Side-chain changes in a minibinder against acylphosphatase

The target is an acylphosphatase from Bacillota: MTDNSIIRRHYRFTGIVQGVGFRVEVWKRAVDLGLRGWVKNNYDGSVECELQGSQEKMDHLVASMKKIPRIHIESISVHQIPLKQESGFEMMGY

The starting binder has 86 residues: EEEEDEGESPEAREARREAREARRFLRLSKKALRRIVRRDLKKAKTPEERRKVYLFGMDVVQEMAYFLPDPRDVEELKSLVAGLVA

Structure prediction before any mutation:
Amino acid sequence: MTDNSIIRRHYRFTGIVQGVGFRVEVWKRAVDLGLRGWVKNNYDGSVECELQGSQEKMDHLVASMKKIPRIHIESISVHQIPLKQESGFEMMGY
Amino acid sequence: EEEEDEGESPEAREARREAREARRFLRLSKKALRRIVRRDLKKAKTPEERRKVYLFGMDVVQEMAYFLPDPRDVEELKSLVAGLVA
Repeated sequence: MTDNSIIRRHYRFTGIVQGVGFRVEVWKRAVDLGLRGWVKNNYDGSVECELQGSQEKMDHLVASMKKIPRIHIESISVHQIPLKQESGFEMMGY
Repeated sequence: EEEEDEGESPEAREARREAREARRFLRLSKKALRRIVRRDLKKAKTPEERRKVYLFGMDVVQEMAYFLPDPRDVEELKSLVAGLVA
């Protein structure tokens, strides 16, 4: 039985991840899955995001991103972090 | 004489679903863009900062275009961002 505890994770994605719709793909999935957090592009070419919600939904989101042909993820860094109070999911600028 | 709904092809049913999804996505995209642009304009103190808000909004629209097969919808989103920043 999957634990439905609320957790928060920080992700950093490298590869061909900017200019290919990555932020919108994350945003759309996060909204549909009820995950909170944010996603932004970094000036070094990586994409950062924080997701808050169930581990199962976060893992589903990440797995689905790997299936998008125009997006090529080379590495994923993941760390669990403290919960934050947020009302939704935001796309951020630099 | 009654017409059978069972005659709709799988291709026609899929096209209607895709059209509904695109319309929903466009509506959600407008709401998101209004929120994002207005949020960032509150912080913009200089013309250069306002230009960066405009450029970010356009960058998000380009990413949204992957979900909008009708180029007129992409142009509508671009016009929305320009109008909000103007």

The site centres on a target helix, where V24, W27 and V31 lie among the charged R23, E25, K28 and D32. Beside it are the target's G19–G21 loop and a strand carrying E90, M91 and M92. Two binder helices cover this surface. All structures and binding outcomes described here are computed, not measured. Each variant is built on the best design so far, called the parent sequence.

1. When R39→L is introduced into the parent sequence, predicted binding is greatly weakened. R39, on the binder's first helix, forms a salt bridge with target E90 and a hydrogen bond to the target's M91 backbone. Leucine can make neither, and the variant cannot be placed reliably on the target.

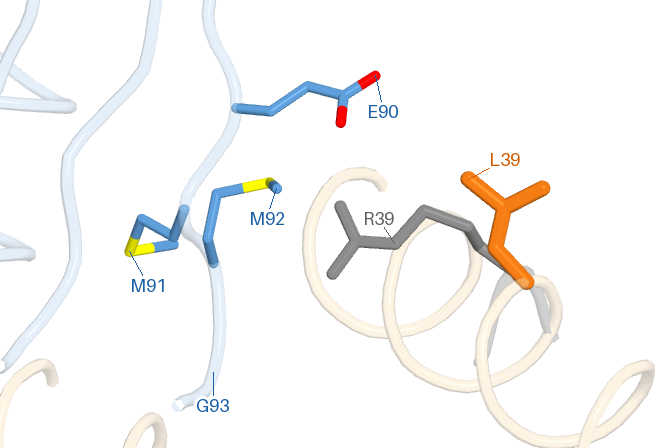
R39→L overlaid on the parent's pose, with the old side chain gray, the new one orange and target E90–G93 blue. Throughout, dashed lines are the polar contacts of just the one model drawn; some don't hold up in repeat predictions, and the text doesn't count them.

2. As far as predicted binding goes, D59→Y is strongly detrimental. D59, on the binder's second helix, pairs with target R23. Tyrosine still lies against that arginine, but the contact is apparently a poor substitute for a negative charge.

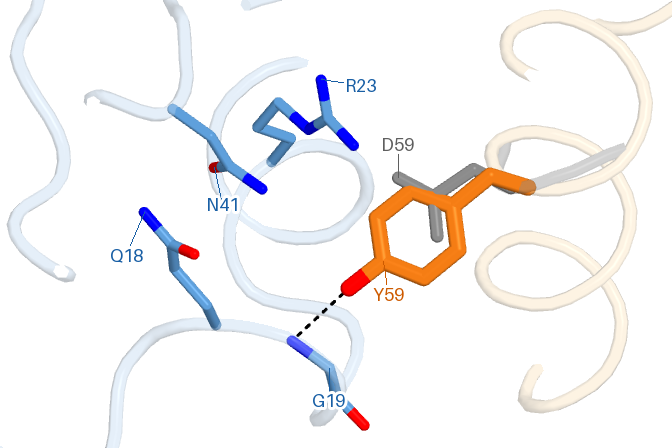
D59→Y with target Q18, G19, R23 and N41.

3. With F56→L + Y66→L on the binder, computed affinity roughly matches the parent's. On the second helix, residue 56 trades target M92 and G93 for Y94, while residue 66 keeps target V20 but loses G21 and R70. Neither ring seems indispensable, but the changes are not kept.

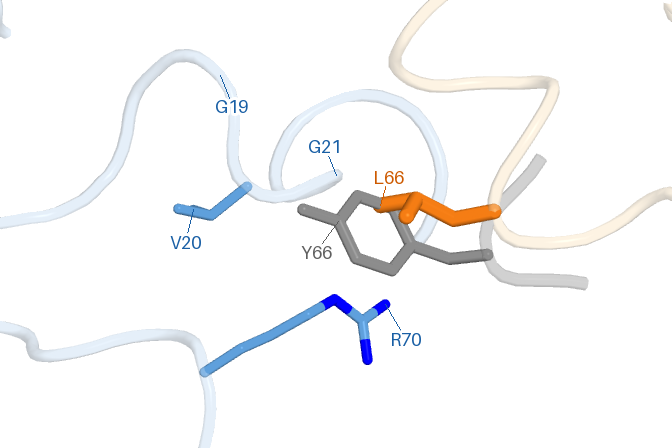
Y66→L with target V20, G21 and R70.

4. The L28→N + E63→L variant is expected to bind far more weakly than the parent. Binder L28 only grazes target W27, whereas E63, on the second helix, sits against target G21 and V24 and pairs with R23. No dependable complex emerges. The lost charge is the likelier cause, though the two changes are not separated.

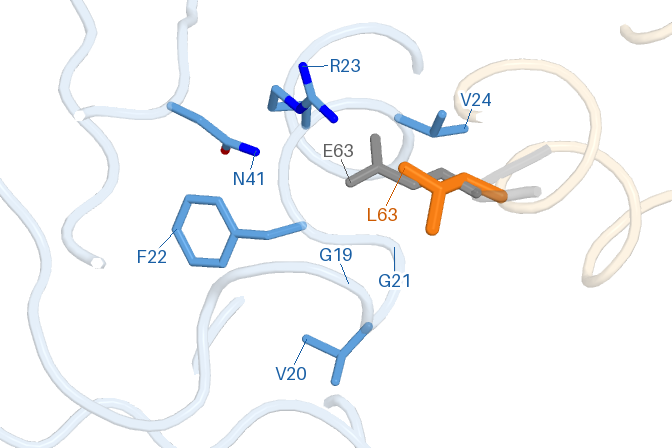
E63→L with target G21, R23 and V24.

5. Following R39→H, the modelled complex shows severely impaired binding. Histidine makes no lasting contact with the target. Shorter than arginine and mostly uncharged, it probably cannot engage target E90 or reach the M91 backbone.

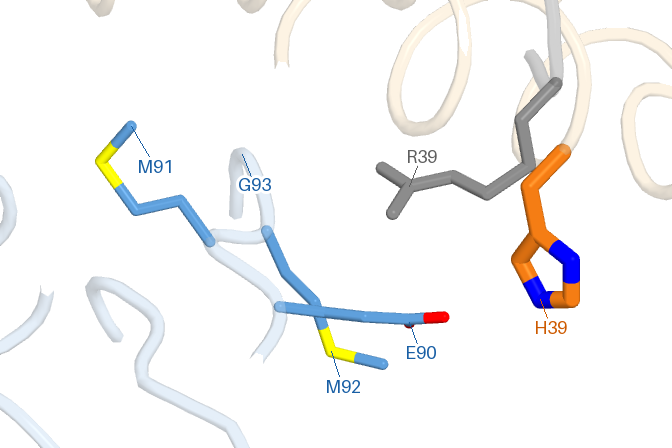
R39→H with target E90–G93.

6. When I36→Y + M64→Y is introduced, predicted binding falls sharply. In the parent, I36 on the first helix touches target M91, and M64 on the second touches target V24. Two bulky rings may crowd these hydrophobic contacts, but the variant's placement is too uncertain to show it.

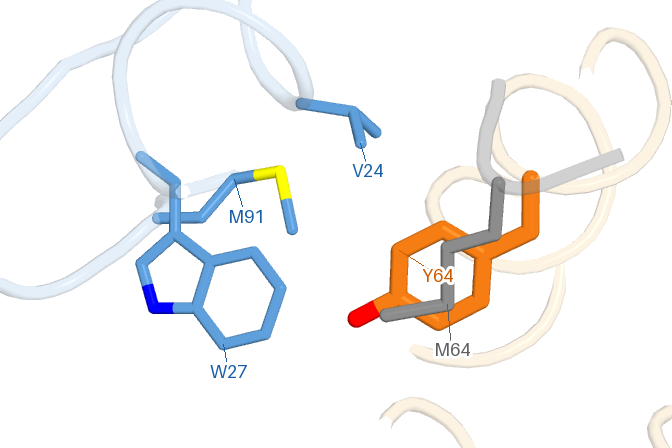
M64→Y with target V24, W27 and M91.

7. For predicted binding, E63→K + M64→R is very harmful, and the binder finds no convincing position. The changes remove an acidic partner of target R23 and a hydrophobic partner of target V24. Repulsion from R23 and the cost of burying charge are both plausible reasons.

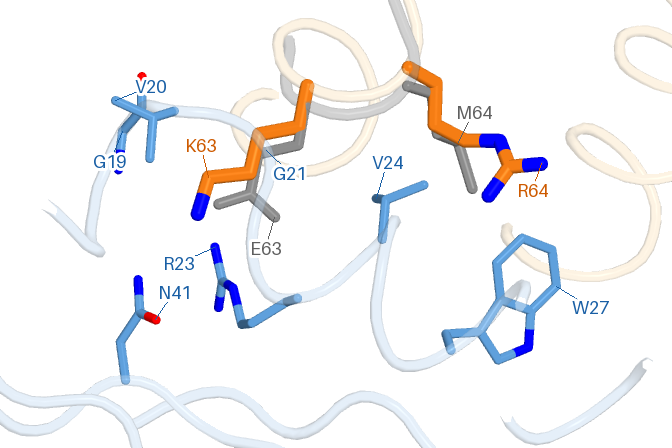
E63→K + M64→R overlaid on the parent's pose, with target R23, V24 and W27.

8. With R39→K on the binder, computed affinity decreases. Lysine keeps the salt bridge to target E90 but loses the hydrogen bond to the M91 backbone. It costs less than leucine or histidine, which suggests that charge does part of the job and arginine's branched, hydrogen-donating tip does the rest.

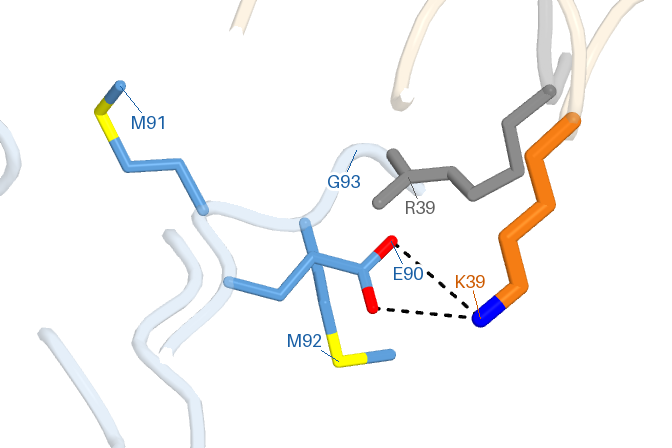
R39→K with target E90–G93.

9. The I36→M variant is expected to bind more strongly, and it becomes the parent sequence. Methionine touches target M91, as isoleucine does. Elsewhere, binder R39 gains contact with target M92, and binder E63 gains hydrogen bonds to the target backbone at V20 and G21. An unbranched, flexible side chain may let the helices settle differently.

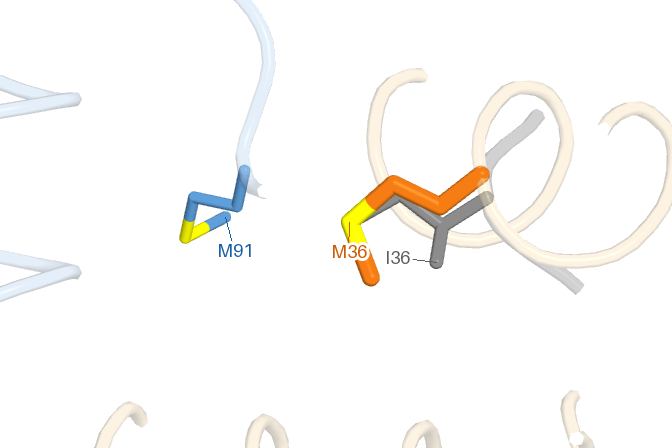
I36→M with target M91.

10. Following L28→M + F67→N, the modelled complex shows improved binding, and both changes join M36 in the parent sequence. On the first helix, M28 reaches beyond target W27 to K28 and V31. On the second, N67 replaces phenylalanine's packing against target V24, E25 and K28 with hydrogen bonds to the two charged residues. Binder M64 also gains target W27, while binder E63 gives up its backbone hydrogen bonds. Broader hydrophobic cover and a better polar match could both contribute, so neither change can take sole credit.

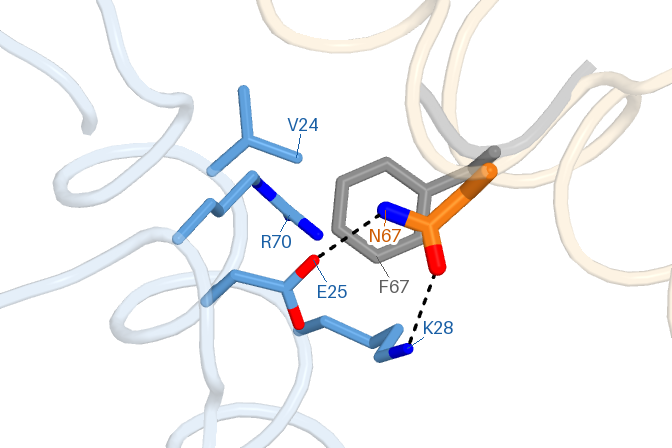
F67→N with target V24, E25, K28 and R70.

11. When E63→I is introduced into this parent, predicted binding is greatly weakened, with no trustworthy bound arrangement. Isoleucine might suit target V24, but it cannot pair with target R23. This single change supports the idea that losing the carboxylate also hurts variants 4 and 7.

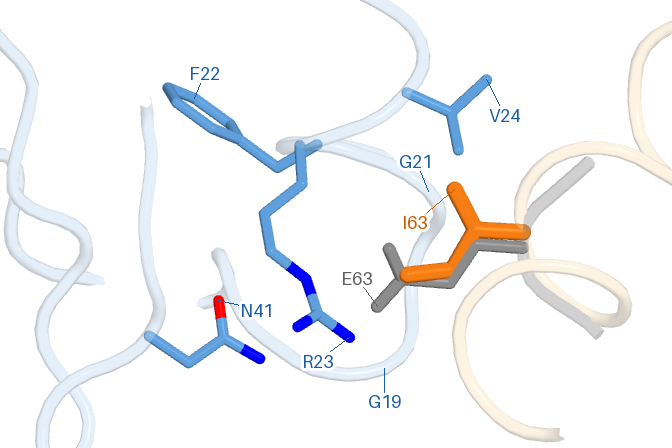
E63→I overlaid on the parent's pose, with target G21, R23 and V24.

12. As far as predicted binding goes, F25→M + V60→W is strongly detrimental. On the first helix, residue 25 keeps target W27 and K28 but loses V24. On the second, residue 60 adds target W27 to its contact with M91, yet binder M36 and R39 both lose their hold on M91. Tryptophan may displace them, although the missing phenylalanine could matter too.

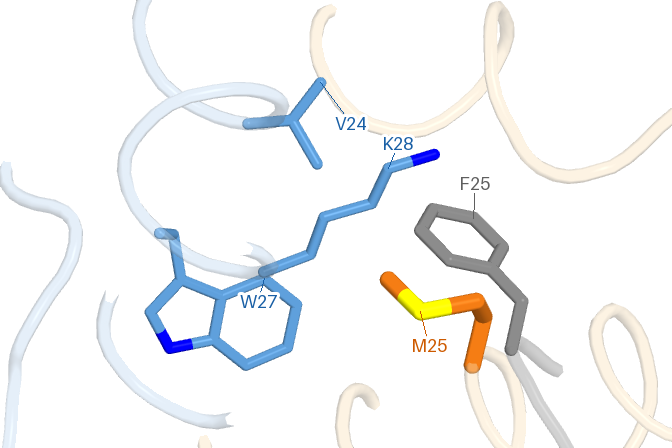
F25→M with target V24, W27 and K28.

13. With M36→I + P69→E on the binder, computed affinity is about level with the parent, which is retained. Isoleucine still meets target M91, and binder loop residue 69 makes no lasting contact in either form. Methionine's earlier advantage may depend on its neighbours or be offset by E69; the contacts do not settle this.

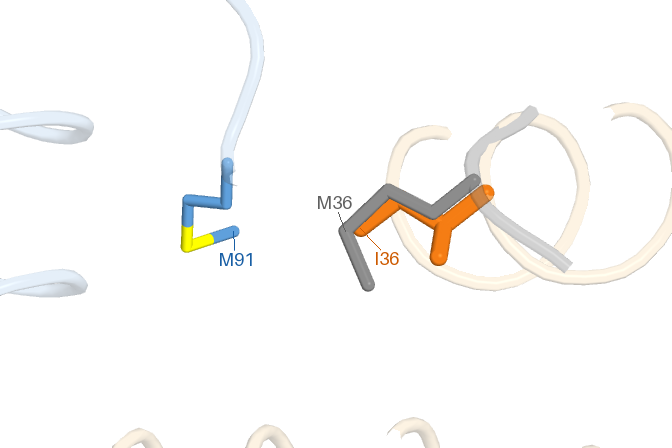
M36→I with target M91.

14. The R39→L + F56→Y variant is expected to bind more weakly than the parent. Y56 makes hydrogen bonds to target R23 and the M92 backbone and also touches Y94, but L39 loses the links to target E90 and M91. The penalty is smaller than in variant 1, so tyrosine may compensate in part, though the parent also differs.

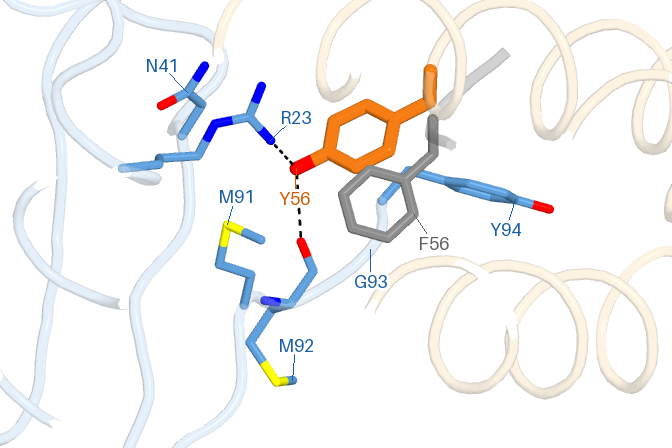
F56→Y with target R23, M92, G93 and Y94.

15. Following Y66→L + N67→G, the modelled complex shows impaired binding. L66 again keeps only target V20, and glycine drops the hydrogen bonds to target E25 and K28 while possibly loosening the helix. Since L66 is tolerated in variant 3, suspicion falls on position 67, though that comparison involves another background.

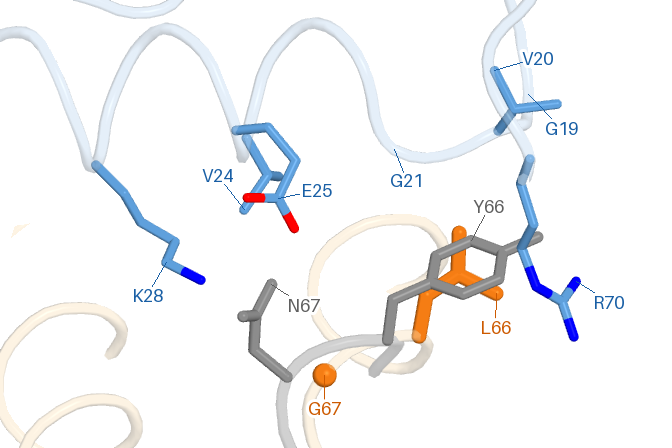
Y66→L + N67→G with target V20, E25, K28 and R70.

16. When K52→Y is introduced, predicted binding is weakened. Neither side chain at this second-helix position holds a contact with the target, and binder F56 actually gains one with target Y94. The contacts do not explain the loss.

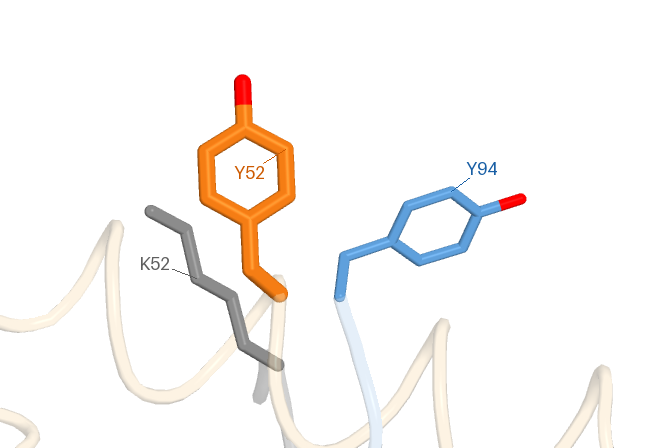
K52→Y with target Y94.

17. For predicted binding, R24→Y + M28→S is detrimental. On the first helix, tyrosine merely brushes target D32, with which arginine forms a salt bridge. Serine keeps target W27 but falls short of K28 and V31. Either loss could be responsible.

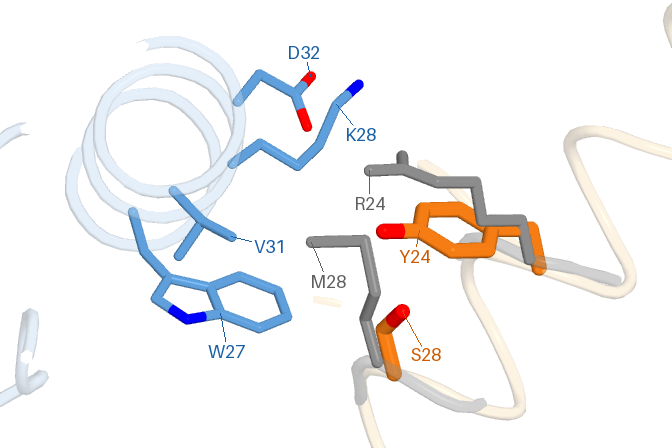
R24→Y + M28→S with target W27, K28, V31 and D32.

The best design is variant 10, carrying L28→M + I36→M + F67→N. Its interface is modelled with confidence, and it is predicted to bind far better than the start: EEEEDEGESPEAREARREAREARRFLRMSKKALRRMVRRDLKKAKTPEERRKVYLFGMDVVQEMAYNLPDPRDVEELKSLVAGLVA

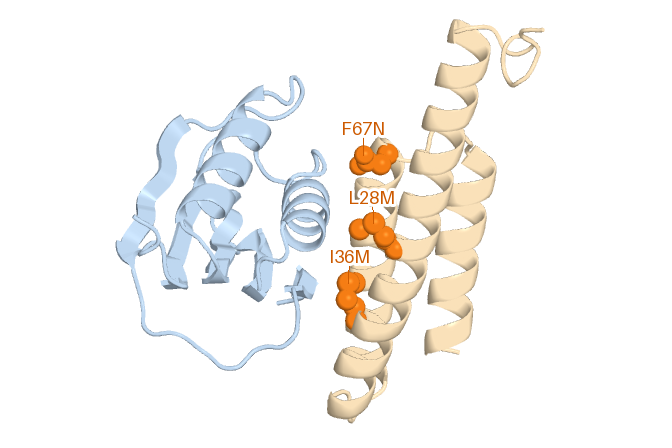
The final complex, with the target pale blue, the binder pale orange and the side chains from L28→M + I36→M + F67→N as orange spheres.

The predictions favor a binder that keeps charged anchors around a hydrophobic centre. Binder positions 59 and 63 call for acidic side chains facing target R23, and position 39 for an arginine that engages both target E90 and the M91 backbone. Binder R24 pairs with target D32, though its contribution is never isolated.

In the centre, binder F25, M28, A32 and M64 cover the target surface around V24 and W27, while binder M36 and V60 meet target M91. Methionine is favored at 36, with isoleucine workable, and methionine at 28 is favored together with a hydrogen-bonding asparagine at 67. Binder positions 56 and 66 appear more forgiving. The predictions argue against removing or reversing the anchor charges, and against combinations that put large aromatics at 36, 60 or 64 or very small residues at 28 or 67.